# Designing a nanobody against a Deinococcus RHS repeat protein

The target is an RHS repeat protein from Deinococcus: MGGLRVCERGDTTYLLDRSGRVRSLTYARLVPDNRLWVRQSYDRAGRLTGLSVNWSGFAGRLLDVRGSFDARGRLVKETGFRARGVTTPLGSYLRAVPRGLTC

The starting nanobody, numbered sequentially along its chain: QLQLVESGGGLVQAGGSMRLSCAASGTVSFDIMGWHRQAPGKQRELVARIIGGSTYYDDSVKGRFTISRDNTKNTVYLQMNSLKVEDTAVYYCAAAKPFTPDGAESGKSYWGQGTQVTVSS

This is the structural model for those sequences.
């Protein structure tokens, strides 16, 4: 991952390789007493490979999970902490990579 | 504007019971709702929360308090039994909307104004 260039747009941080492809997308929602942090990871072909989600707030620690995706974009493994009753699918946190990202 | 409104507080004898209610205005759906309390000179602390049908309680109230939710009315309740003087506090209702990747309202949280519960010996 050496040589990645940082690109910040709004609440989103992108890491770009030398060809300008997104290798990482990180965003956060930081509202009073309710916080979400999400990181999306991509391979050199631009395919989603990983997703990390952290959610905490007034109700305590709710999510601290990592997911892995196969070549078809399916979630194939989930590890970490998920508070009882938190059933939201990890894919629901995915943010699309903008077309024509400019820094 | 969307508001959370607590009701049901007041004065009660130790060993007694009280039920708090918290209603949200409008038709908004919340992922998580809960109750906090703040006693004089102390920090606000989580008492109970409910996510779907799953509940959590602080150890100090477990077995005595019950949180429940009526999703058809956007209302959360706290049934408080076997009340102790130590339960004296202002009780606050809290709720948060679901997180979404791009929504302007993603994860917004709300607090009520509080309702006083006083437990006398």
């Amino acid at each position: 991952m050496g040589g990645l260039r940082v690109c910040e747009r709004g609440d989103t941080t992108y890491l770009l390789d030398r060809s300008g492809r997104v290798r990482s997308l990180t965003y956060a929602r930081l509202v009073p007493d309710n916080r979400l942090w999400v990181r999306q990871s991509y391979d050199r072909a631009g395919r989603l490979t990983g997703l990390s989600v952290n959610w905490s707030g007034f109700a305590g620690r709710l999510l601290d999970v990592r997911g892995s995706f196969d070549a078809r974009g399916r979630l194939v493994k989930e590890t970490g902490f998920r508070a009882r009753g938190v059933t939201t699918p990890l894919g629901s946190y995915l943010r699309a990579v903008p077309r024509g990202l400019t820094c | 504007q969307l508001q959370l409104v607590e009701s049901g507080g007041g004065l009660v004898q130790a060993g007694g019971s009280m039920r708090l209610s918290c209603a949200a205005s409008g038709t908004v759906s919340f992922d998580i709702m809960g109750w906090h309390r703040q006693a004089p000179g102390k920090q606000r602390e989580l008492v109970a929360r409910i996510i779907g049908g799953s509940t959590y309680y602080d150890d100090s109230v477990k077995g005595r308090f019950t949180i429940s939710r009526d999703n058809t009315k956007n209302t959360v309740y706290l049934q408080m039994n076997s009340l102790k003087v130590e339960d004296t506090a202002v009780y606050y209702c809290a709720a948060a909307k679901p997180f979404t990747p791009d929504g302007a309202e993603s994860g917004k949280s709300y607090w009520g104004q509080g309702t006083q519960v006083t437990v006398s010996s």

All structures and binding outcomes here are computed predictions, not measurements.

## CDR3 and the other binding loops

What does G103S do in the binder's CDR3? The swap is predicted to be damaging. The backbone of G103 hydrogen-bonds to target R29, whereas serine only grazes that residue. Glycine may allow a backbone shape that serine adopts less easily in this loop. The starting sequence remains the working design.

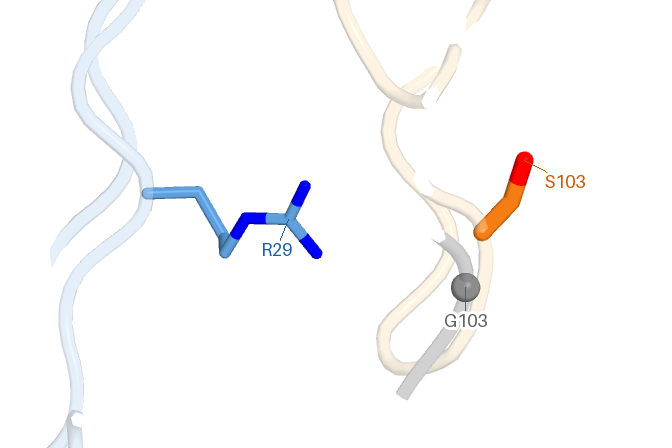
G103S beside target R29, with the old side chain in gray, the new one in orange and target residues in blue. These views use one predicted model apiece and draw its polar contacts as dashes; the text follows the consensus of the predictions, so the two can differ.

How does I32V+A96K+F99L+D102Y fare, spanning CDR1 and CDR3? It is far less likely to bind, by the model, and has no reliable placement on the target. Beforehand, binder I32 and A96 both touch target F58, F99 lies against target L36 and W55, and D102 forms a salt bridge with target R95. A long, charged lysine may crowd F58, but this round cannot single out a cause.

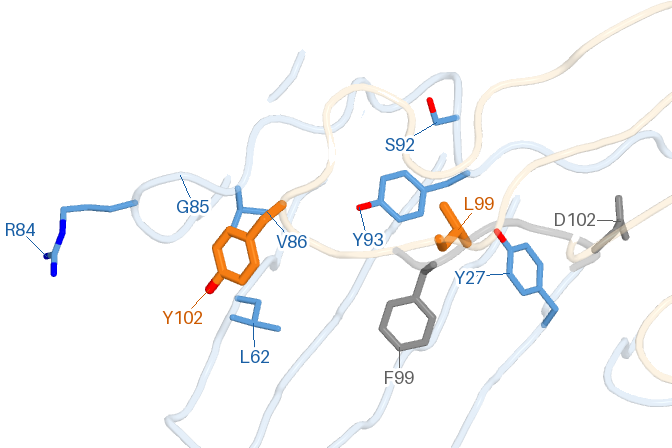
F99L and D102Y, with target Y27, L62, R84, G85, V86, S92 and Y93.

What happens with F99M in CDR3? This swap is predicted to be tolerated, with no gain, so the working design keeps phenylalanine. Methionine retains the ring's contacts with target R29, N34, R35, L36 and W55, though not Y93. A long, flexible, nonpolar chain can apparently cover much the same surface.

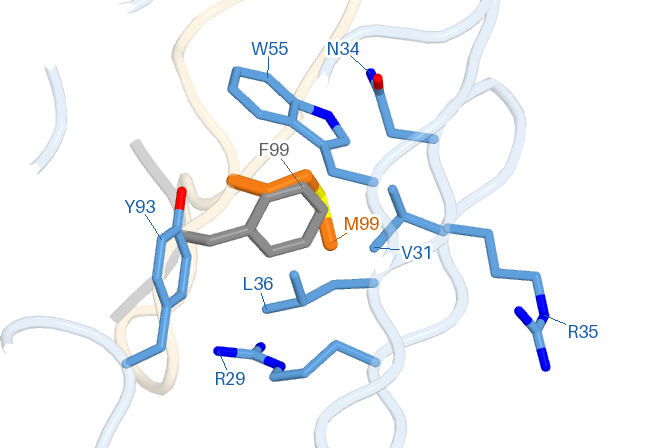
F99M among target R29, V31, N34, R35, L36, W55 and Y93.

And F99R at the same position? By the model, binding becomes far less likely. The ring's broad packing gives way to a complex with no dependable pose. Arginine has ample length, but its positive charge is probably unwelcome beside the target's nonpolar L36 and W55 and positive R29 and R35.

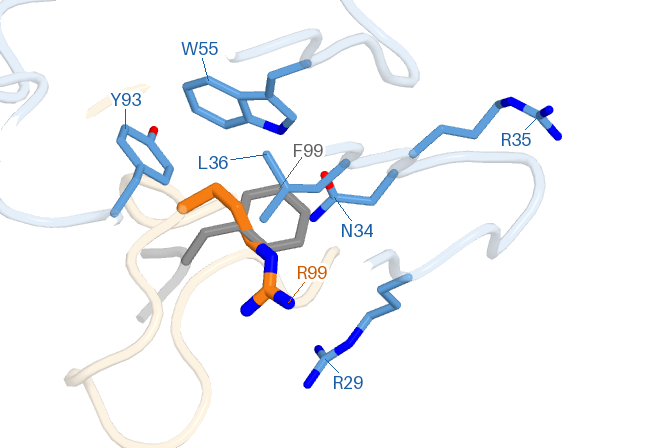
F99R with target R29, N34, R35, L36, W55 and Y93.

What if F99G removes the side chain? That is predicted to be damaging. Glycine gives up the packing around target L36 and W55 and merely brushes T88 and Y93. Nearby, binder P101 loses its backbone hydrogen bond to target R95. Leaving this site empty seems costly, though less so than putting arginine there.

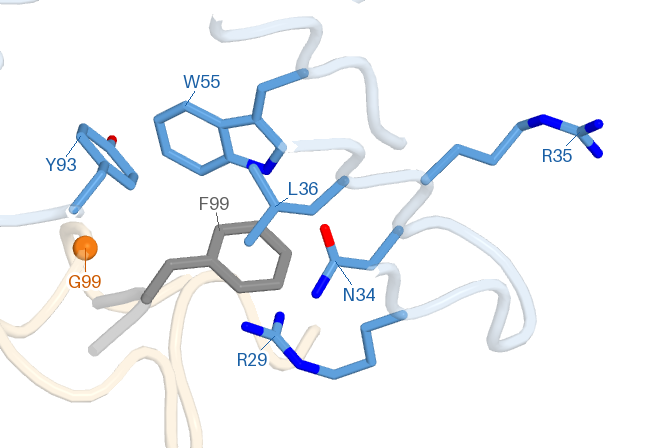
F99G with target R29, N34, R35, L36, W55 and Y93.

What comes of I51V+F99G+P101L+S109R, across CDR2 and CDR3? The combination is predicted to be severely damaging, and no convincing complex emerges. Besides removing the F99 ring, it alters binder residues that rest on target G85 and V86 (I51), Y93 to R95 (P101) and F58 (S109). It fares worse than F99G alone, suggesting that the other swaps add to the harm.

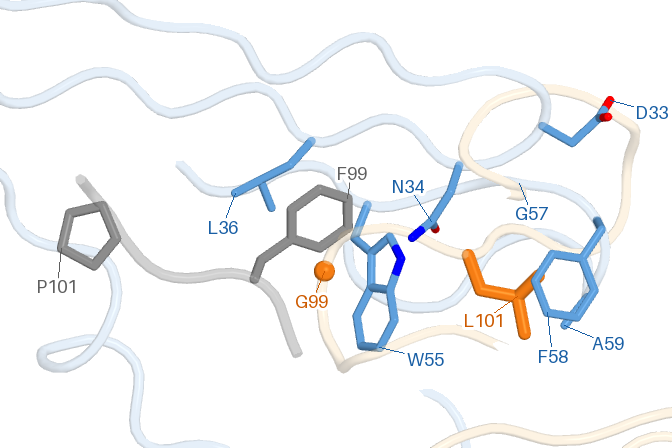
P101L and F99G laid onto the earlier design's pose, with target D33, N34, L36, W55, G57, F58 and A59.

What does I51V do by itself in CDR2? It leaves the nanobody far less likely to bind, by the model. Isoleucine sits against G85 and V86 in a target loop, while the valine variant cannot be placed with confidence. The extra reach of isoleucine may matter, although the contacts do not explain so large an effect from one carbon.

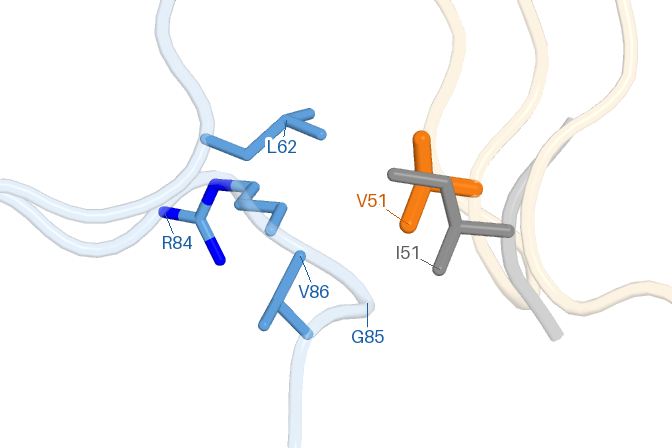
I51V near target L62, R84, G85 and V86.

How does F99L fare alone, back in CDR3? The model makes this variant less likely to bind. Leucine still meets target L36 and W55 but loses R29, N34, R35 and Y93. Since methionine is tolerated, the site appears to need reach as well as nonpolar character, and the shorter, branched leucine covers too little of it.

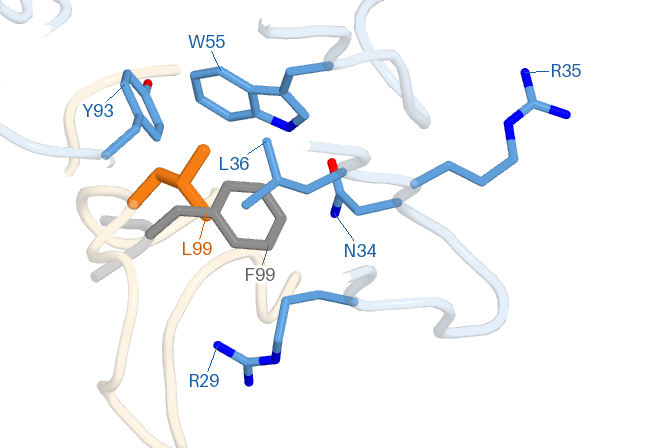
F99L with target R29, N34, R35, L36, W55 and Y93.

What is the effect of P101G, further along CDR3? It is predicted to be tolerated, and the working design stays as it is. Glycine loses proline's packing against target Y93, L94 and R95 but keeps the backbone hydrogen bond to R95. Binder D102 also loses its salt bridge. New backbone hydrogen bonds, from binder F99 to target Y93 and from binder T100 and D102 to target R29, may compensate.

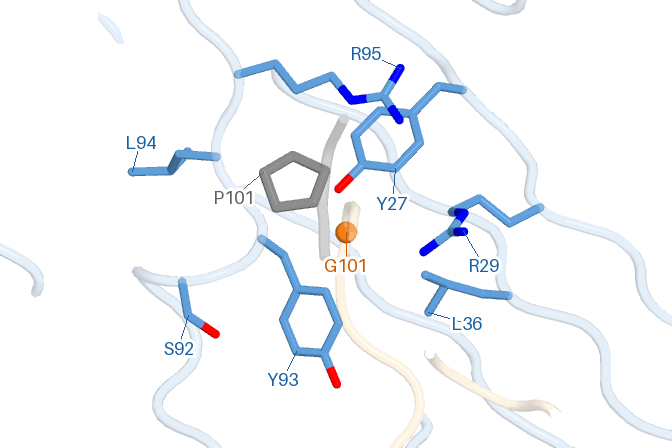
P101G with target Y27, R29, L36 and S92 through R95.

How does G52N+P101A+D102Y+G103S fare, across CDR2 and CDR3? The set is predicted to be advantageous and becomes the working design. Where binder G52 has no lasting contact, asparagine touches target G85 and hydrogen-bonds to its backbone. A101 keeps the contact with target Y93 and the backbone bond to R95. Y102 trades the salt bridge for packing against R95 and a hydrogen bond to the backbone of target A96.

S103 only grazes target R29, as it does when G103S is tried alone and is predicted to be damaging. The other swaps may outweigh that cost or reshape the loop around it, but none can be credited individually.

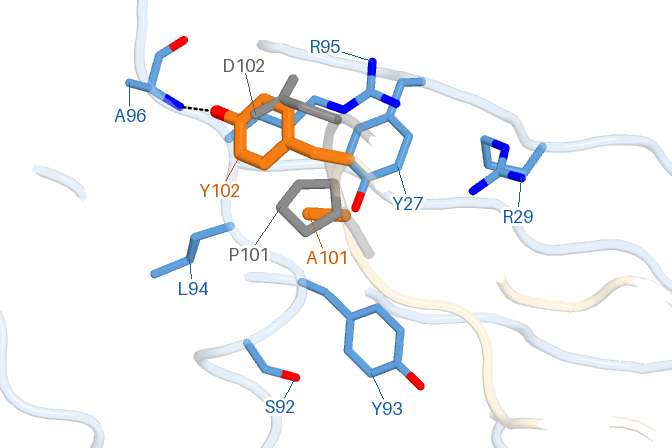
P101A and D102Y with target Y27, R29 and S92 through A96.

## The base and middle of CDR3

What does S109A do near the end of CDR3? It makes binding more likely, by the model, and is carried forward. Alanine gives up serine's hydrogen bond to the backbone of target P32 while staying against F58. Elsewhere, binder I51 gains contact with target L62, and the F99 backbone bonds to target Y93. A small nonpolar group may suit the F58 ring better than a hydroxyl, which must shed water to sit there.

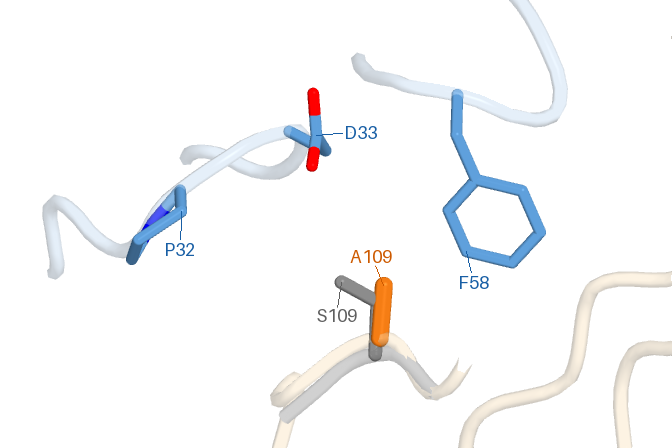
S109A beside target P32, D33 and F58.

What about A104S, in the middle of the loop? The predicted likelihood of binding is about the same, so alanine stays. The backbone hydrogen bond from A104 to target R29 fades to a glancing contact with serine. That bond seems dispensable, perhaps because neighboring binder residues also hold R29.

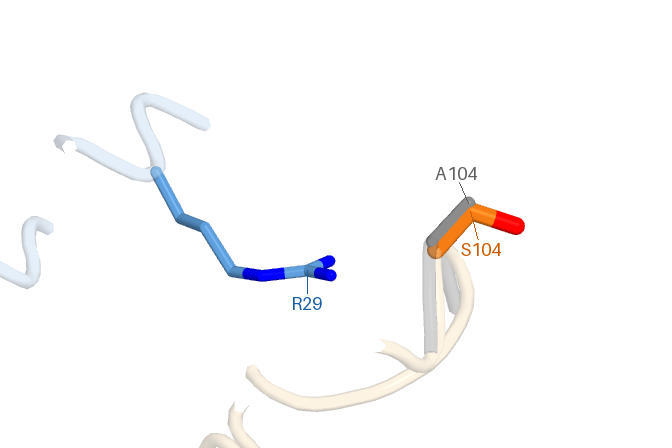
A104S beside target R29.

How does the loop respond to A101L? The swap is predicted to be highly damaging. Leucine touches target Y27 but loses alanine's contact with Y93 and its backbone bond to R95. Binder Y102 also comes away from target R95 and A96, and I51 from target L62. Since proline, glycine and alanine are all accommodated here, leucine's bulk probably displaces the loop.

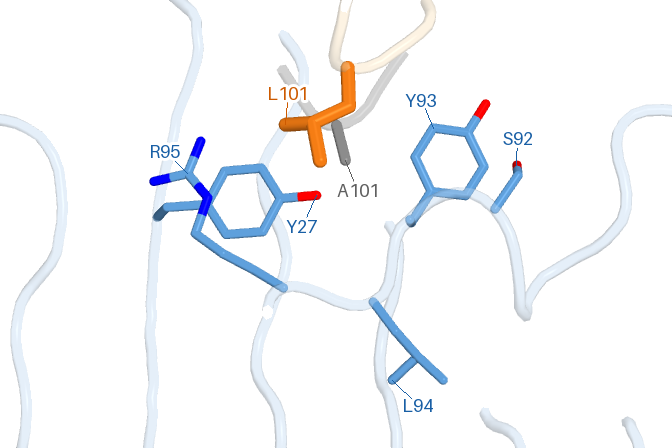
A101L with target Y27, S92, Y93, L94 and R95.

And Y102L, one position along? This variant is far less likely to bind, by the model. Tyrosine's packing on target R95 and its bond to target A96 both disappear, leaving leucine in faint contact with R29. Binder S106 also loses its backbone bond to R29. A flat ring can lie along an arginine, and aspartate can pair with its charge, but leucine presumably does neither well.

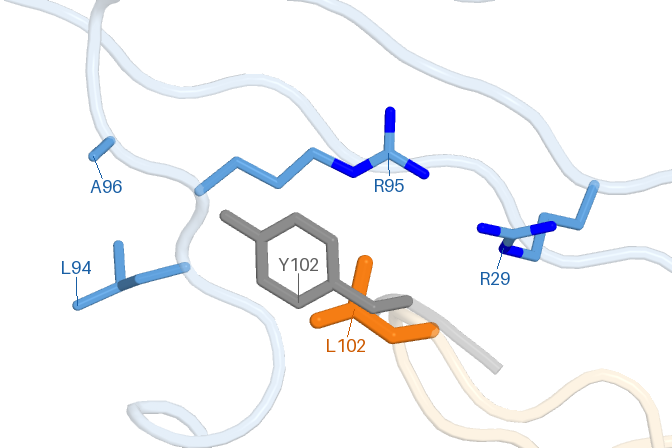
Y102L with target R29, L94, R95 and A96.

## Positions across the CDR loops

What follows from I32M+I51F+T100W+S106W, which changes every CDR? Together the swaps are predicted to be very damaging, and the binding pose becomes uncertain. In the working design, I32 meets target W55 and F58, I51 meets L62, G85 and V86, S106 hydrogen-bonds to R29, and T100 only skims the target. Longer or bulkier side chains may overcrowd these sites, though their separate effects are unknown.

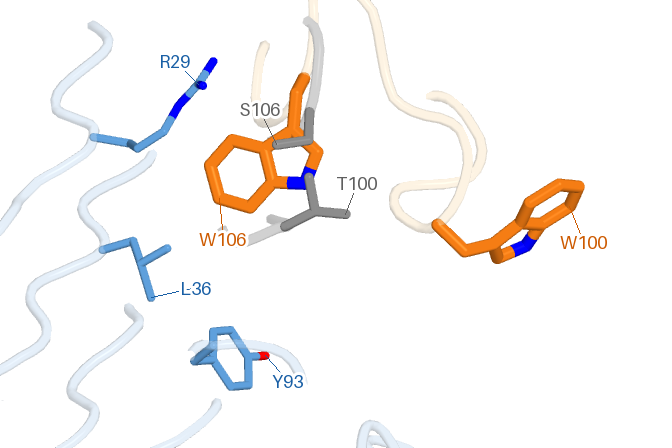
S106W and T100W with target R29, L36 and Y93.

What does a negative charge do in CDR3, through S103D? It is predicted to be tolerated, without benefit, and serine is kept. In the current working design, the S103 backbone hydrogen-bonds to target R29, and aspartate preserves that bond. No salt bridge appears, which may be why the charge adds nothing.

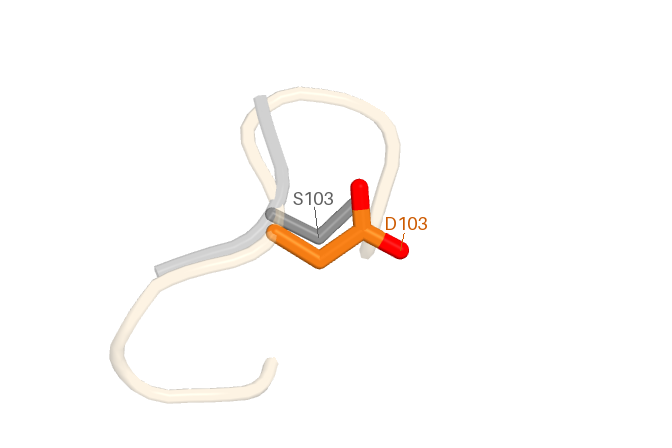
S103D, with no target residue near enough to be drawn.

What happens with P98A, earlier in CDR3? By the model, the nanobody is more likely to bind, and the swap joins the working design. Proline and alanine both rest against target W55, so the contacts do not explain the gain. Removing proline's backbone constraint may let the loop settle more comfortably.

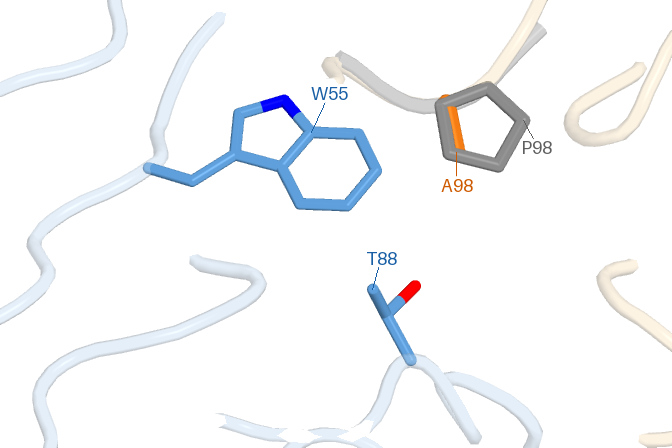
P98A near target W55 and T88.

What if Y102F removes the tyrosine's hydroxyl? The swap is predicted to be tolerated, with no advantage, so tyrosine remains. Phenylalanine loses the hydrogen bond to the backbone of target A96 but still lies against R95. Set beside Y102L, this round suggests that the ring matters much more than the hydroxyl.

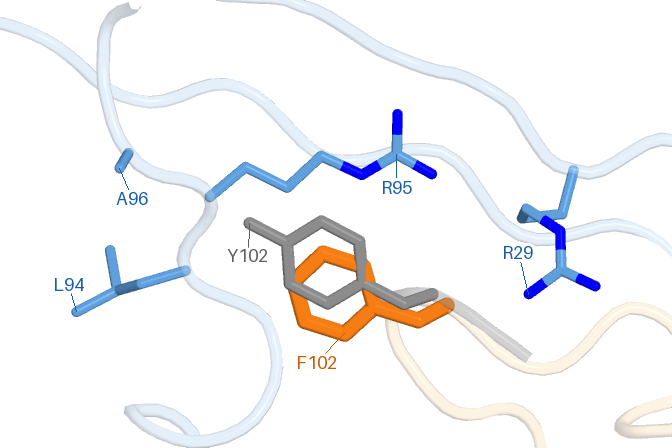
Y102F with target R29, L94, R95 and A96.

## The whole interface

The best design overall carries G52N+P98A+P101A+D102Y+G103S+S109A. By the model, it is far more likely to bind than the starting nanobody, and its interface is predicted with confidence.

Its sequence is: QLQLVESGGGLVQAGGSMRLSCAASGTVSFDIMGWHRQAPGKQRELVARIINGSTYYDDSVKGRFTISRDNTKNTVYLQMNSLKVEDTAVYYCAAAKAFTAYSAESGKAYWGQGTQVTVSS

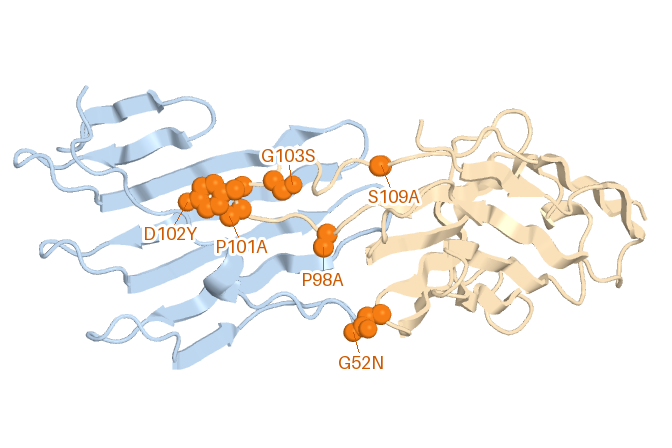
The whole final complex, with the target in pale blue, the binder in pale orange and side chains that differ from the start as orange spheres.

The predictions favor a binder that covers the target's nonpolar L36, W55 and F58. Binder position 99 needs a long or broad nonpolar side chain, phenylalanine or methionine. Alanine is favored over proline at 98, against target W55, and over serine at 109, against target F58. Binder I32, H36, A94, A96 and W111 also surround F58, though none is tested alone.

Along the target's Y93 to A96, the predictions favor a compact residue at binder 101 and an aromatic ring at 102. In CDR2, they favor keeping I51 against target L62, G85 and V86, while N52 adds a contact whose separate value is untested. Binder 103, 104 and 106 hold target R29 largely through their backbones, and the working design tolerates aspartate at 103 or serine at 104.

The changes to avoid, by the model, are arginine, glycine or leucine at 99, leucine at 101 or 102, valine at 51, and enlarging several interface side chains at once.